Interface substitutions in a minibinder against precorrin-2 dehydrogenase

The target was precorrin-2 dehydrogenase from Selenomonadaceae: MLYPLNVDLTGQLVIVIGGGRVAERKVVGILATCTDVDVRVIAPAVTEPLRMLADSEQIDWQEGCYTKGILEGAFLVYAATDSPAVNAEVALEANERGILVNVIDDPRASSFQIPSTVRRGEFMLTVSTNGGSPALSRAIRMELEHLYPHSFGEWLECVARLRTELRAQLPNDEQRTEFWRMALRPHILSMVRDGELEKAEVELRNAALDIGAKSSNGSG

The starting design was a 66-residue minibinder: MSKEEFDKRLAALIKEDAEAKAEYQRVTDSPDKSAANKLRAKELLQIILRTGFEIPALMREYWASQ

Structure prediction before any mutation:
């Protein structure tokens, strides 16, 4: 049974053992979402995209093979070689050091997995089947991409701003709870899905005013 | 920036990101090892990495200022 985590890789070292297409996909996924992560690739040869990332110093490619001890300081490790024996050695060292490891095509040897992910700005959804059905995970991810367009990323930013602006109007927990109940109604989410963010914002501002007014009247 | 200009810029970035990702997959899965194909893969990768940060940044910038 996997426990879901969202991991902040800022300031951390990620080591990828292997330089093939799988290693490339892992590295690109990290670099597309994280800015202050150190990615080190250990492999005798790398794909052209990985070579280009190394040449531009976006990754640290150390040409060579895995040797025990090389994982020191890593926060995460990927064992992504074409040798199951090498991958097993990587997993053993990672486990000895308490480092989270993902072993290519071996969920039983892995201590973490990357789920199917939908990103809409800072808004994120993940689908995991604990490795049971990657095809089902992909199918559901595609459905979620349809149900949650990019307007949900915009809405998250809009709501974060509104929360800050309306804090003074809704000073107690009961008022904030009522506000969020209104803000998360299916009607509002439907407007967001349709891209009608200005209308959704007006409704939330009116709800905050009404909630604040009721509390003021009730204090008598 | 106006909502209209923001919508145009965001839509353009989203389109650019989606097209680059689709083409990157095709190019890197291709058996074509030509210098032109390798250059194209590099160009597409740089787009993907750029749009990955520009989309959320644009959303944050616009909506934080509203």
């Amino acid at each position: 049974m996997l426990y879901p985590l969202n991991v902040d890789l800022t300031g951390q070292l990620v080591i990828v053992i292997g330089g093939g297409r799988v290693a490339e996909r892992k590295v690109v996924g990290i670099l597309a979402t994280c800015t202050d992560v150190d990615v080190r690739v250990i492999a005798p040869a790398v794909t052209e995209p990985l070579r280009m990332l190394a040449d531009s110093e976006q990754i640290d490619w150390q040409e060579g093979c895995y040797t025990k001890g090389i994982l020191e300081g890593a926060f995460l490790v990927y064992a992504a070689t074409d040798s199951p024996a090498v991958n097993a050695e990587v997993a053993l060292e990672a486990n000895e050091r308490g480092i989270l490891v993902n072993v290519i095509d071996d969920p039983r040897a892995s201590s973490f997995q990357i789920p199917s992910t939908v990103r809409r700005g800072e808004f994120m959804l993940t689908v995991s089947t604990n490795g049971g059905s990657p095809a089902l995970s992909r199918a559901i991810r595609m459905e979620l991409e349809h149900l949650y367009p990019h307007s949900f990323g915009e809405w998250l930013e809009c709501v974060a701003r509104l929360r800050t602006e309306l804090r003074a109007q809704l000073p107690n927990d009961e008022q904030r709870t009522e506000f969020w109940r209104m803000a998360l109604r299916p009607h509002i989410l439907s407007m967001v899905r349709d891209g009608e963010l200005e209308k959704a914002e007006v409704e939330l501002r009116n709800a905050a005013l009404d909630i604040g007014a009721k509390s003021s009247n009730g204090s008598g | 920036m106006s909502k209209e200009e923001f919508d145009k810029r965001l839509a353009a970035l989203i389109k650019e990101d989606a097209e680059a990702k689709a083409e990157y997959q095709r190019v890197t899965d291709s058996p074509d090892k030509s210098a032109a194909n390798k250059l194209r893969a590099k160009e597409l990768l740089q787009i993907i990495l750029r749009t990955g940060f520009e989309i959320p940044a644009l959303m944050r910038e616009y909506w934080a200022s509203q």

All structures and binding effects described here were predicted by computation, and only experiments could confirm them.

The first variant carried Phe53→His in the binder's second helix and was predicted to bind better than the starting design. Phenylalanine had rested against target residues Leu31 to Thr35, where a helix gives way to a loop. Histidine stayed against Ala32, Thr33 and Cys34, lost Thr35, and formed a hydrogen bond to the backbone of Leu31. Helix ends often leave backbone groups unpaired, which may explain the advantage of a polar ring. This variant became the working design.

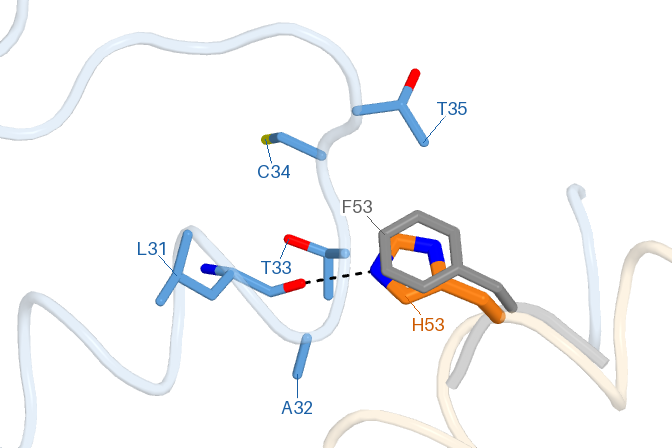
Phe53→His beside target Leu31 to Thr35, with the old side chain in gray, the new one in orange and target residues in blue. These views use one predicted model apiece and draw its polar contacts as dashes; the text counts only contacts that most of the models share.

Lys3→Arg, Thr28→Ile and Arg60→Leu together ranked far worse than the working design. Binder Lys3 had touched target Glu198, Thr28 had hydrogen-bonded to target Arg21, and Arg60 had formed a salt bridge with target Glu122. The variant could not be placed reliably, so its contacts were unknown. Replacing two polar partners with hydrocarbon side chains was a plausible cause.

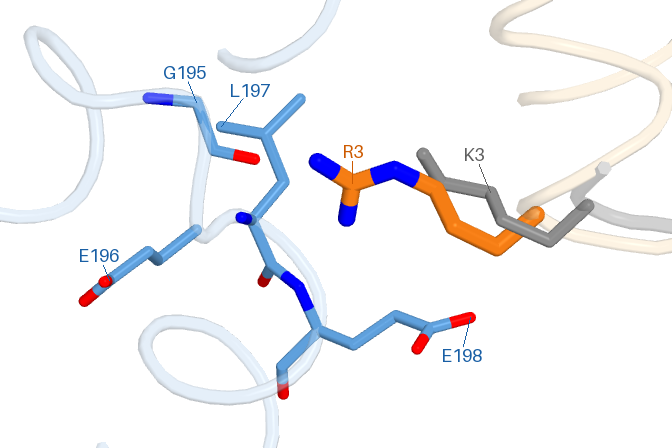
Lys3→Arg near target Leu197 and Glu198, superimposed on the earlier pose.

A variant combining Thr28→Tyr, Arg60→Ile and Ala64→Asp underperformed in silico by a wide margin, and its binding mode was uncertain. It again removed the binder side chains that had paired with target Arg21 and Glu122. Binder Ala64 had only grazed target Arg161, and although an aspartate might attract that arginine, any such benefit did not rescue the combination.

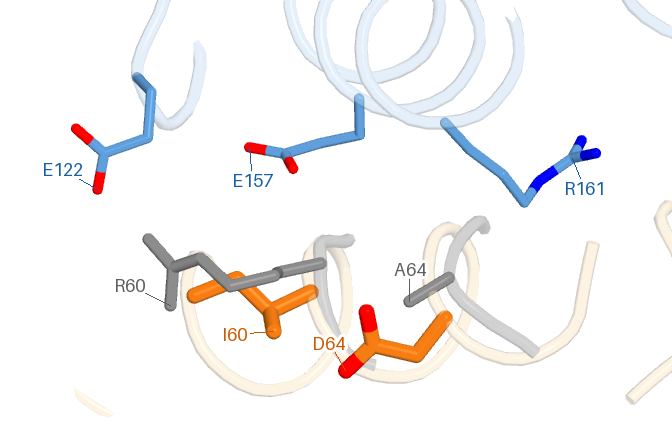
Arg60→Ile and Ala64→Asp overlaid on the earlier pose, with target Glu122, Glu157 and Arg161.

The substitutions Phe6→Ala, Leu10→Pro and Gly52→Gln were expected to reduce affinity greatly. Phe6 and Leu10, in the binder's first helix, had both lain against target Glu154, while Gly52 in the second had brushed target Ala32. No dependable complex was obtained. Alanine would remove much of the cover over Glu154 and proline could distort the helix, but neither effect was separable from that of the glutamine.

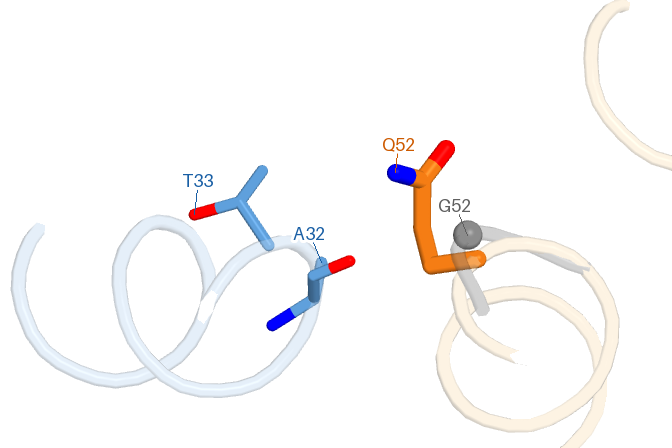
Gly52→Gln beside target Ala32 and Thr33, placed on the earlier pose.

With Thr28→Tyr, Gly52→Leu and Ala64→Tyr, the design was predicted to bind far worse. The original binder residues were all small and faced target Arg21, Ala32 and Arg161, respectively. Bulkier replacements may have crowded the interface, besides removing the threonine's side-chain hydrogen bond, though the modelled arrangement was too uncertain to show this.

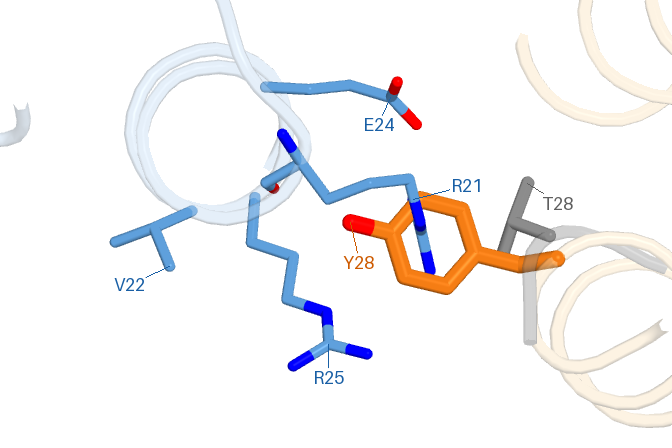
Thr28→Tyr on the earlier pose, near target Arg21, Glu24 and Arg25.

Introducing Leu45→Ala, Met59→Val and Trp63→Tyr gave a variant that ranked far worse and had no well-defined position on the target. Binder Leu45 had occupied a hydrophobic patch of target Val28, Pro49, Met52 and Leu53. Farther along the same binder helix, Met59 had covered target His150, Gly153 and Glu154, and Trp63 had spanned target Glu154, Glu157, Cys158 and Leu197. Every replacement was smaller, so lost packing probably contributed.

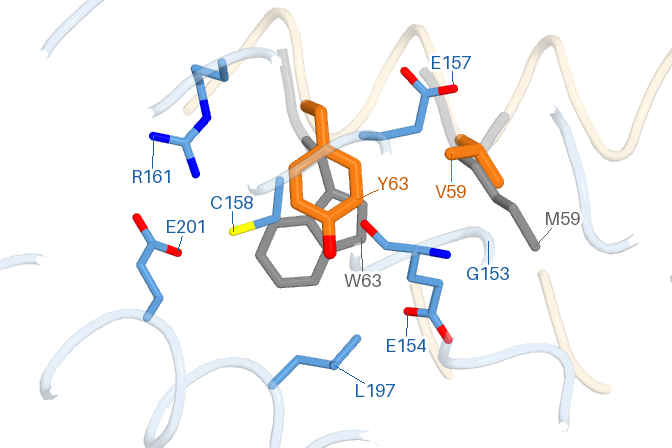
Trp63→Tyr and Met59→Val superimposed on the earlier pose, near target Gly153, Glu154, Glu157, Cys158 and Leu197.

The combination of Ile14→Leu, Met59→Leu and Gln66→Asp was expected to hurt binding severely. Binder Ile14 and Met59 had both met target His150, and the terminal Gln66 had leaned on target Arg161. Leucine preserves hydrophobicity but changes shape, and it may fit less well than flexible methionine over target Gly153. Without a trustworthy structure, however, the loss could not be assigned to any one substitution.

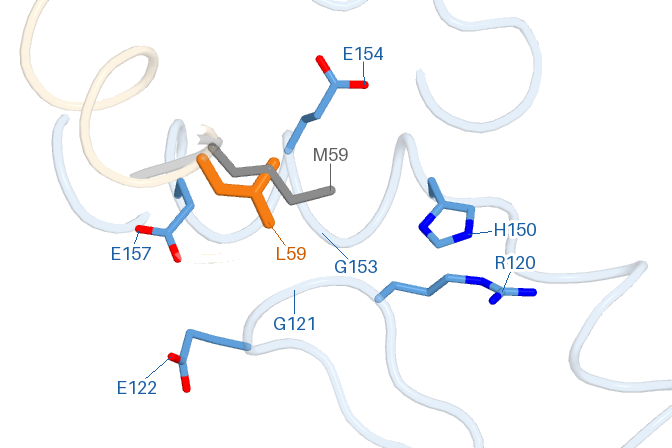
Met59→Leu overlaid on the earlier pose, with target His150, Gly153 and Glu154.

On its own, Arg60→Lys ranked about level with the working design. Lysine retained the salt bridge to target Glu122 and added one to target Glu157, which arginine had simply lain against. Either positive side chain thus appeared to suit this acidic patch, and the extra pairing brought no evident advantage. Arginine was retained.

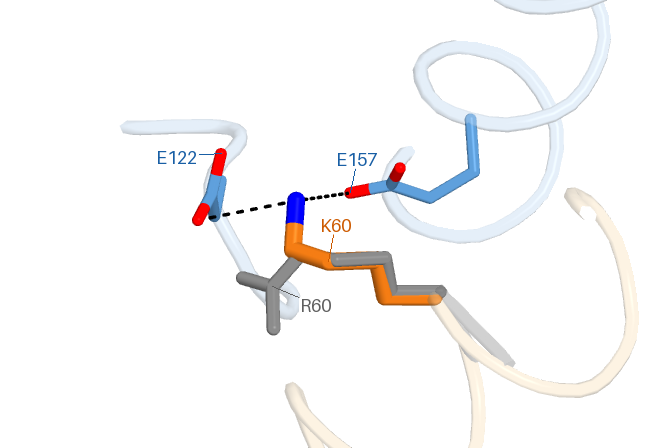
Arg60→Lys with target Glu122 and Glu157.

A variant bearing Ile14→Glu, Lys42→Gln and Arg60→His underperformed heavily in silico. Its contacts could not be established, but it put a charge where binder Ile14 had met target His150. It also replaced the salt-bridge partners of target Glu48 and Glu122 with neutral glutamine and largely uncharged histidine. Weaker attraction to these acidic residues was one possible explanation.

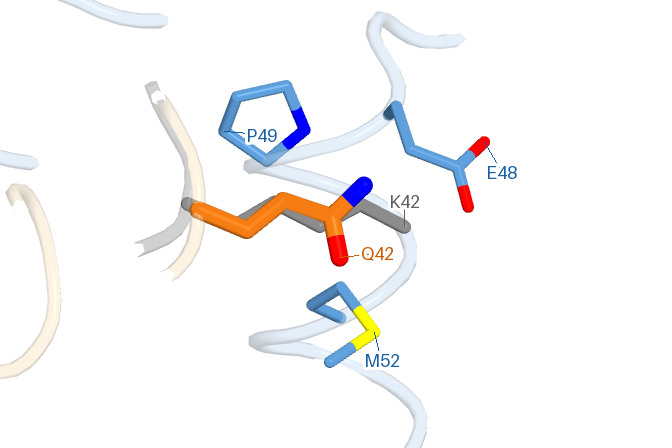
Lys42→Gln near target Glu48, Pro49 and Met52.

The single substitution Pro56→Ala was predicted to bind worse. Both residues, in the binder's second helix, touched Gly121 in a target loop, so the contacts did not explain the difference. The rigid proline ring may have fitted that loop more closely or supported the local shape of the binder.

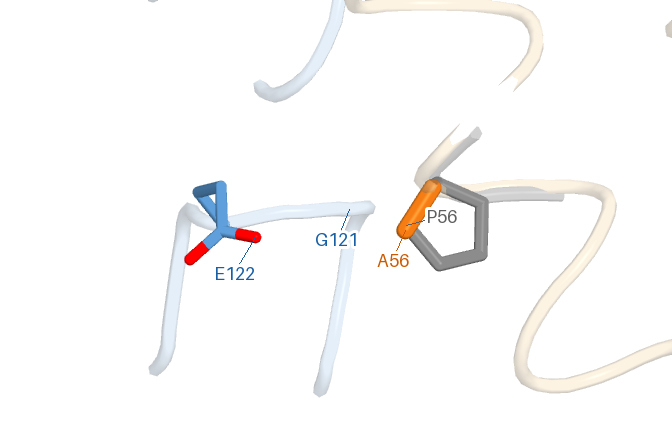
Pro56→Ala beside target Gly121 and Glu122.

Trp63→Lys alone was expected to reduce affinity sharply, and it left the binder without a convincing placement. Tryptophan had hydrogen-bonded to target Glu154 and lain across that residue, Glu157, Cys158 and Leu197, with a backbone hydrogen bond to target Arg161. Lysine might seem a natural partner for the glutamates, but the result suggested that a broad aromatic surface mattered more here than complementary charge.

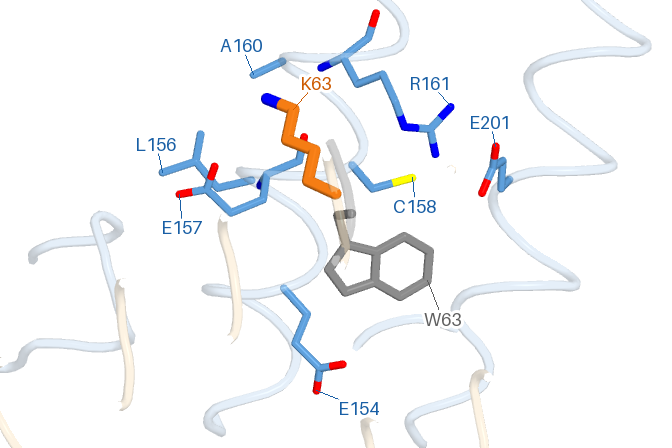
Trp63→Lys placed on the earlier pose, among target Glu154, Glu157, Cys158 and Arg161.

With Phe6→Tyr, Lys42→Tyr and Leu49→Ile, the variant outperformed the working design in silico by a wide margin. Binder Tyr6 remained against target Glu154 and added a hydrogen bond to it. Tyr42 gave up the lysine's salt bridge to target Glu48 and settled over target Pro49, Met52 and Leu53, a nonpolar surface suited to a ring. Ile49 kept contact with target Leu31 but lost Ala32.

Neighboring contacts shifted as well. Binder Leu45 left the residues now covered by Tyr42 and touched target Glu24, while binder Leu39 reached target Met52. Better coverage of the hydrophobic patch and the new hydrogen bond were both plausible contributors, but no substitution was tested alone. All three joined His53 in the working design.

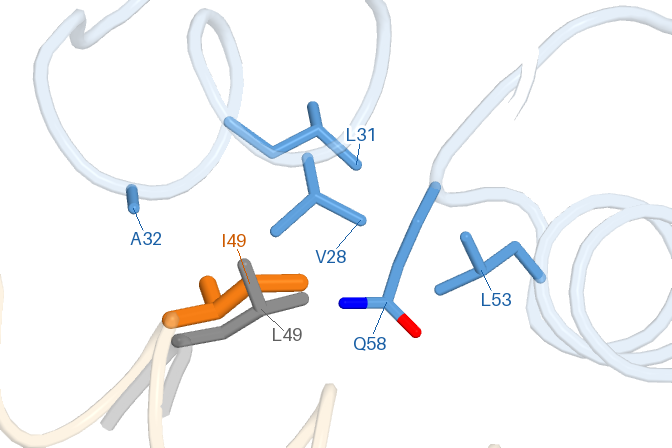
Leu49→Ile among target Val28, Leu31, Ala32, Leu53 and Gln58.

Against this working design, Ala41→Tyr ranked worse. Alanine, in the binder's second helix, had scarcely reached target Pro49, whereas tyrosine pressed against it, and binder Gln66 gained contact with target Arg161. These additions did not account for the decline. A second large ring beside binder Tyr42 may have been difficult to accommodate.

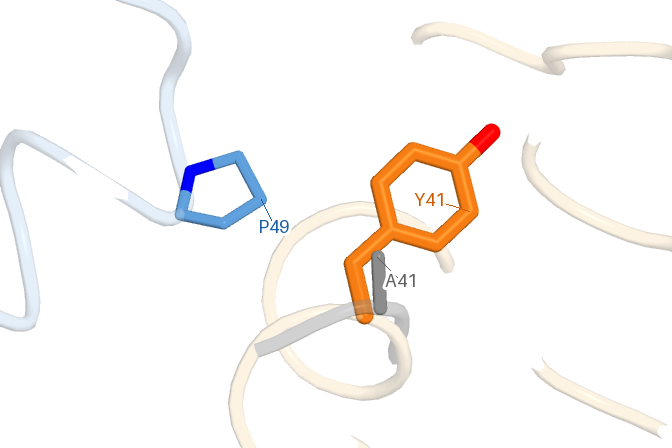
Ala41→Tyr beside target Pro49.

The substitution Gly52→Arg was expected to hurt binding. Arginine made fuller contact with target Ala32 than glycine had, and binder Ile49 also reached that alanine. Elsewhere, binder Lys21 came close to target Arg141. Repulsion between those positive charges, or the lack of an acidic partner for the new arginine, may have outweighed the added packing. Glycine was kept.

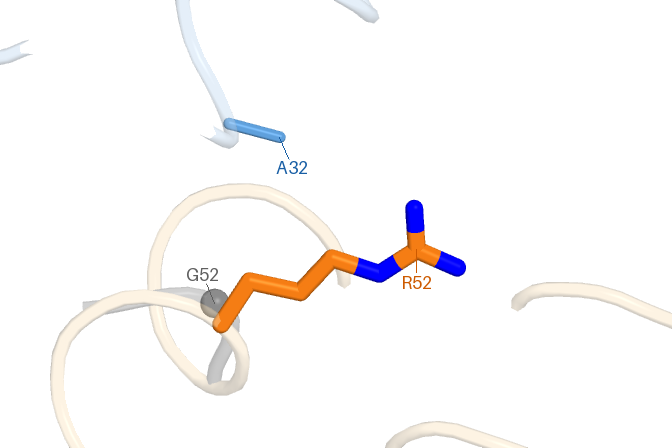
Gly52→Arg beside target Ala32.

When Arg60→Lys was tested in the updated working design, predicted binding was essentially unchanged. As before, lysine paired with both target Glu122 and Glu157, where arginine had bridged only to Glu122. The repetition supported the view that the two positive residues were interchangeable here, and arginine remained.

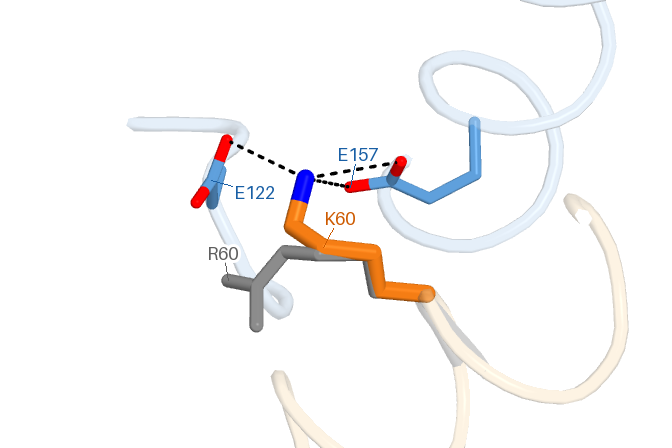
Arg60→Lys near target Glu122 and Glu157.

Lys38→Glu, early in the binder's second helix, was expected to enhance affinity. Lysine had touched target Glu48 without forming a salt bridge. Glutamate preserved that contact, reached target Pro49 and formed a salt bridge with target Arg21, while binder Leu45 regained target Leu53. Despite the acidic neighbor, the position apparently profited more from pairing with the arginine. The substitution was carried forward.

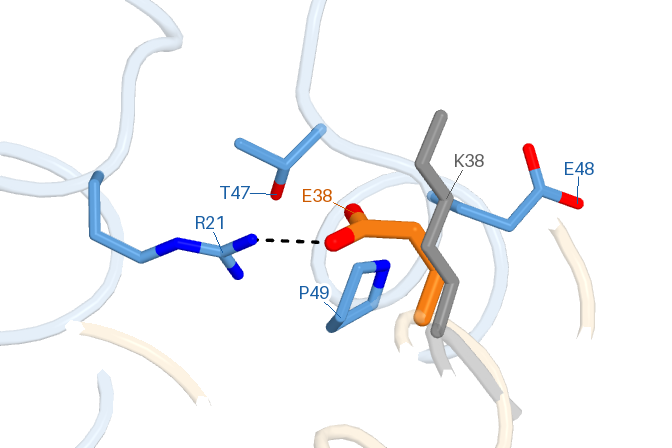
Lys38→Glu with target Arg21, Thr47, Glu48 and Pro49.

The best design overall combined Phe6→Tyr, Lys38→Glu, Lys42→Tyr, Leu49→Ile and Phe53→His. It ranked far better than the starting design, and its interface was predicted with confidence.

Its sequence was: MSKEEYDKRLAALIKEDAEAKAEYQRVTDSPDKSAANELRAYELLQIIIRTGHEIPALMREYWASQ

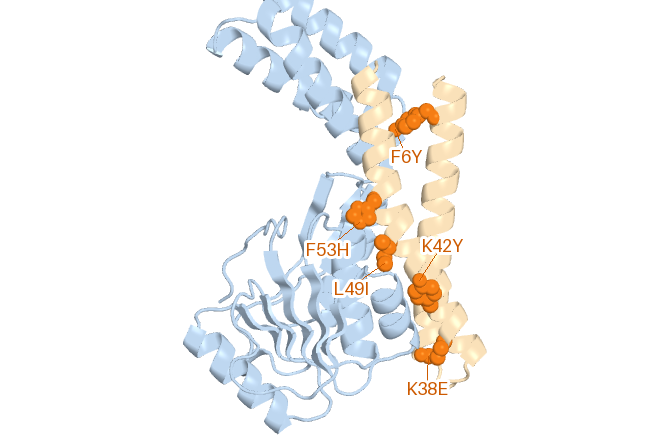
The whole final complex, with the target in pale blue, the binder in pale orange and side chains that differ from the start as orange spheres.

Taken together, the predictions favored a binder whose second helix carried most of the interface. At one end, they favored an acidic residue at binder position 38 facing target Arg21, followed by an aromatic ring at 42 and aliphatic side chains at 45 and 49 over target Val28, Leu31, Pro49, Met52 and Leu53. The evidence for positions 42, 45 and 49 came only from combined substitutions, as did that for Met59 and for a hydrogen-bonding Tyr6 opposite target Glu154. Farther along, the preferred binder residues were histidine at 53 for the target's Leu31 backbone, proline at 56, arginine or lysine at 60 for target Glu122, and tryptophan at 63 against target Cys158 and Leu197.

The predictions argued against bulky residues at binder positions 41 and 52 and against exchanging Trp63 for lysine. Less directly, they disfavored proline within the first helix, replacement of Thr28 by larger side chains, and loss of the positive charge at position 60.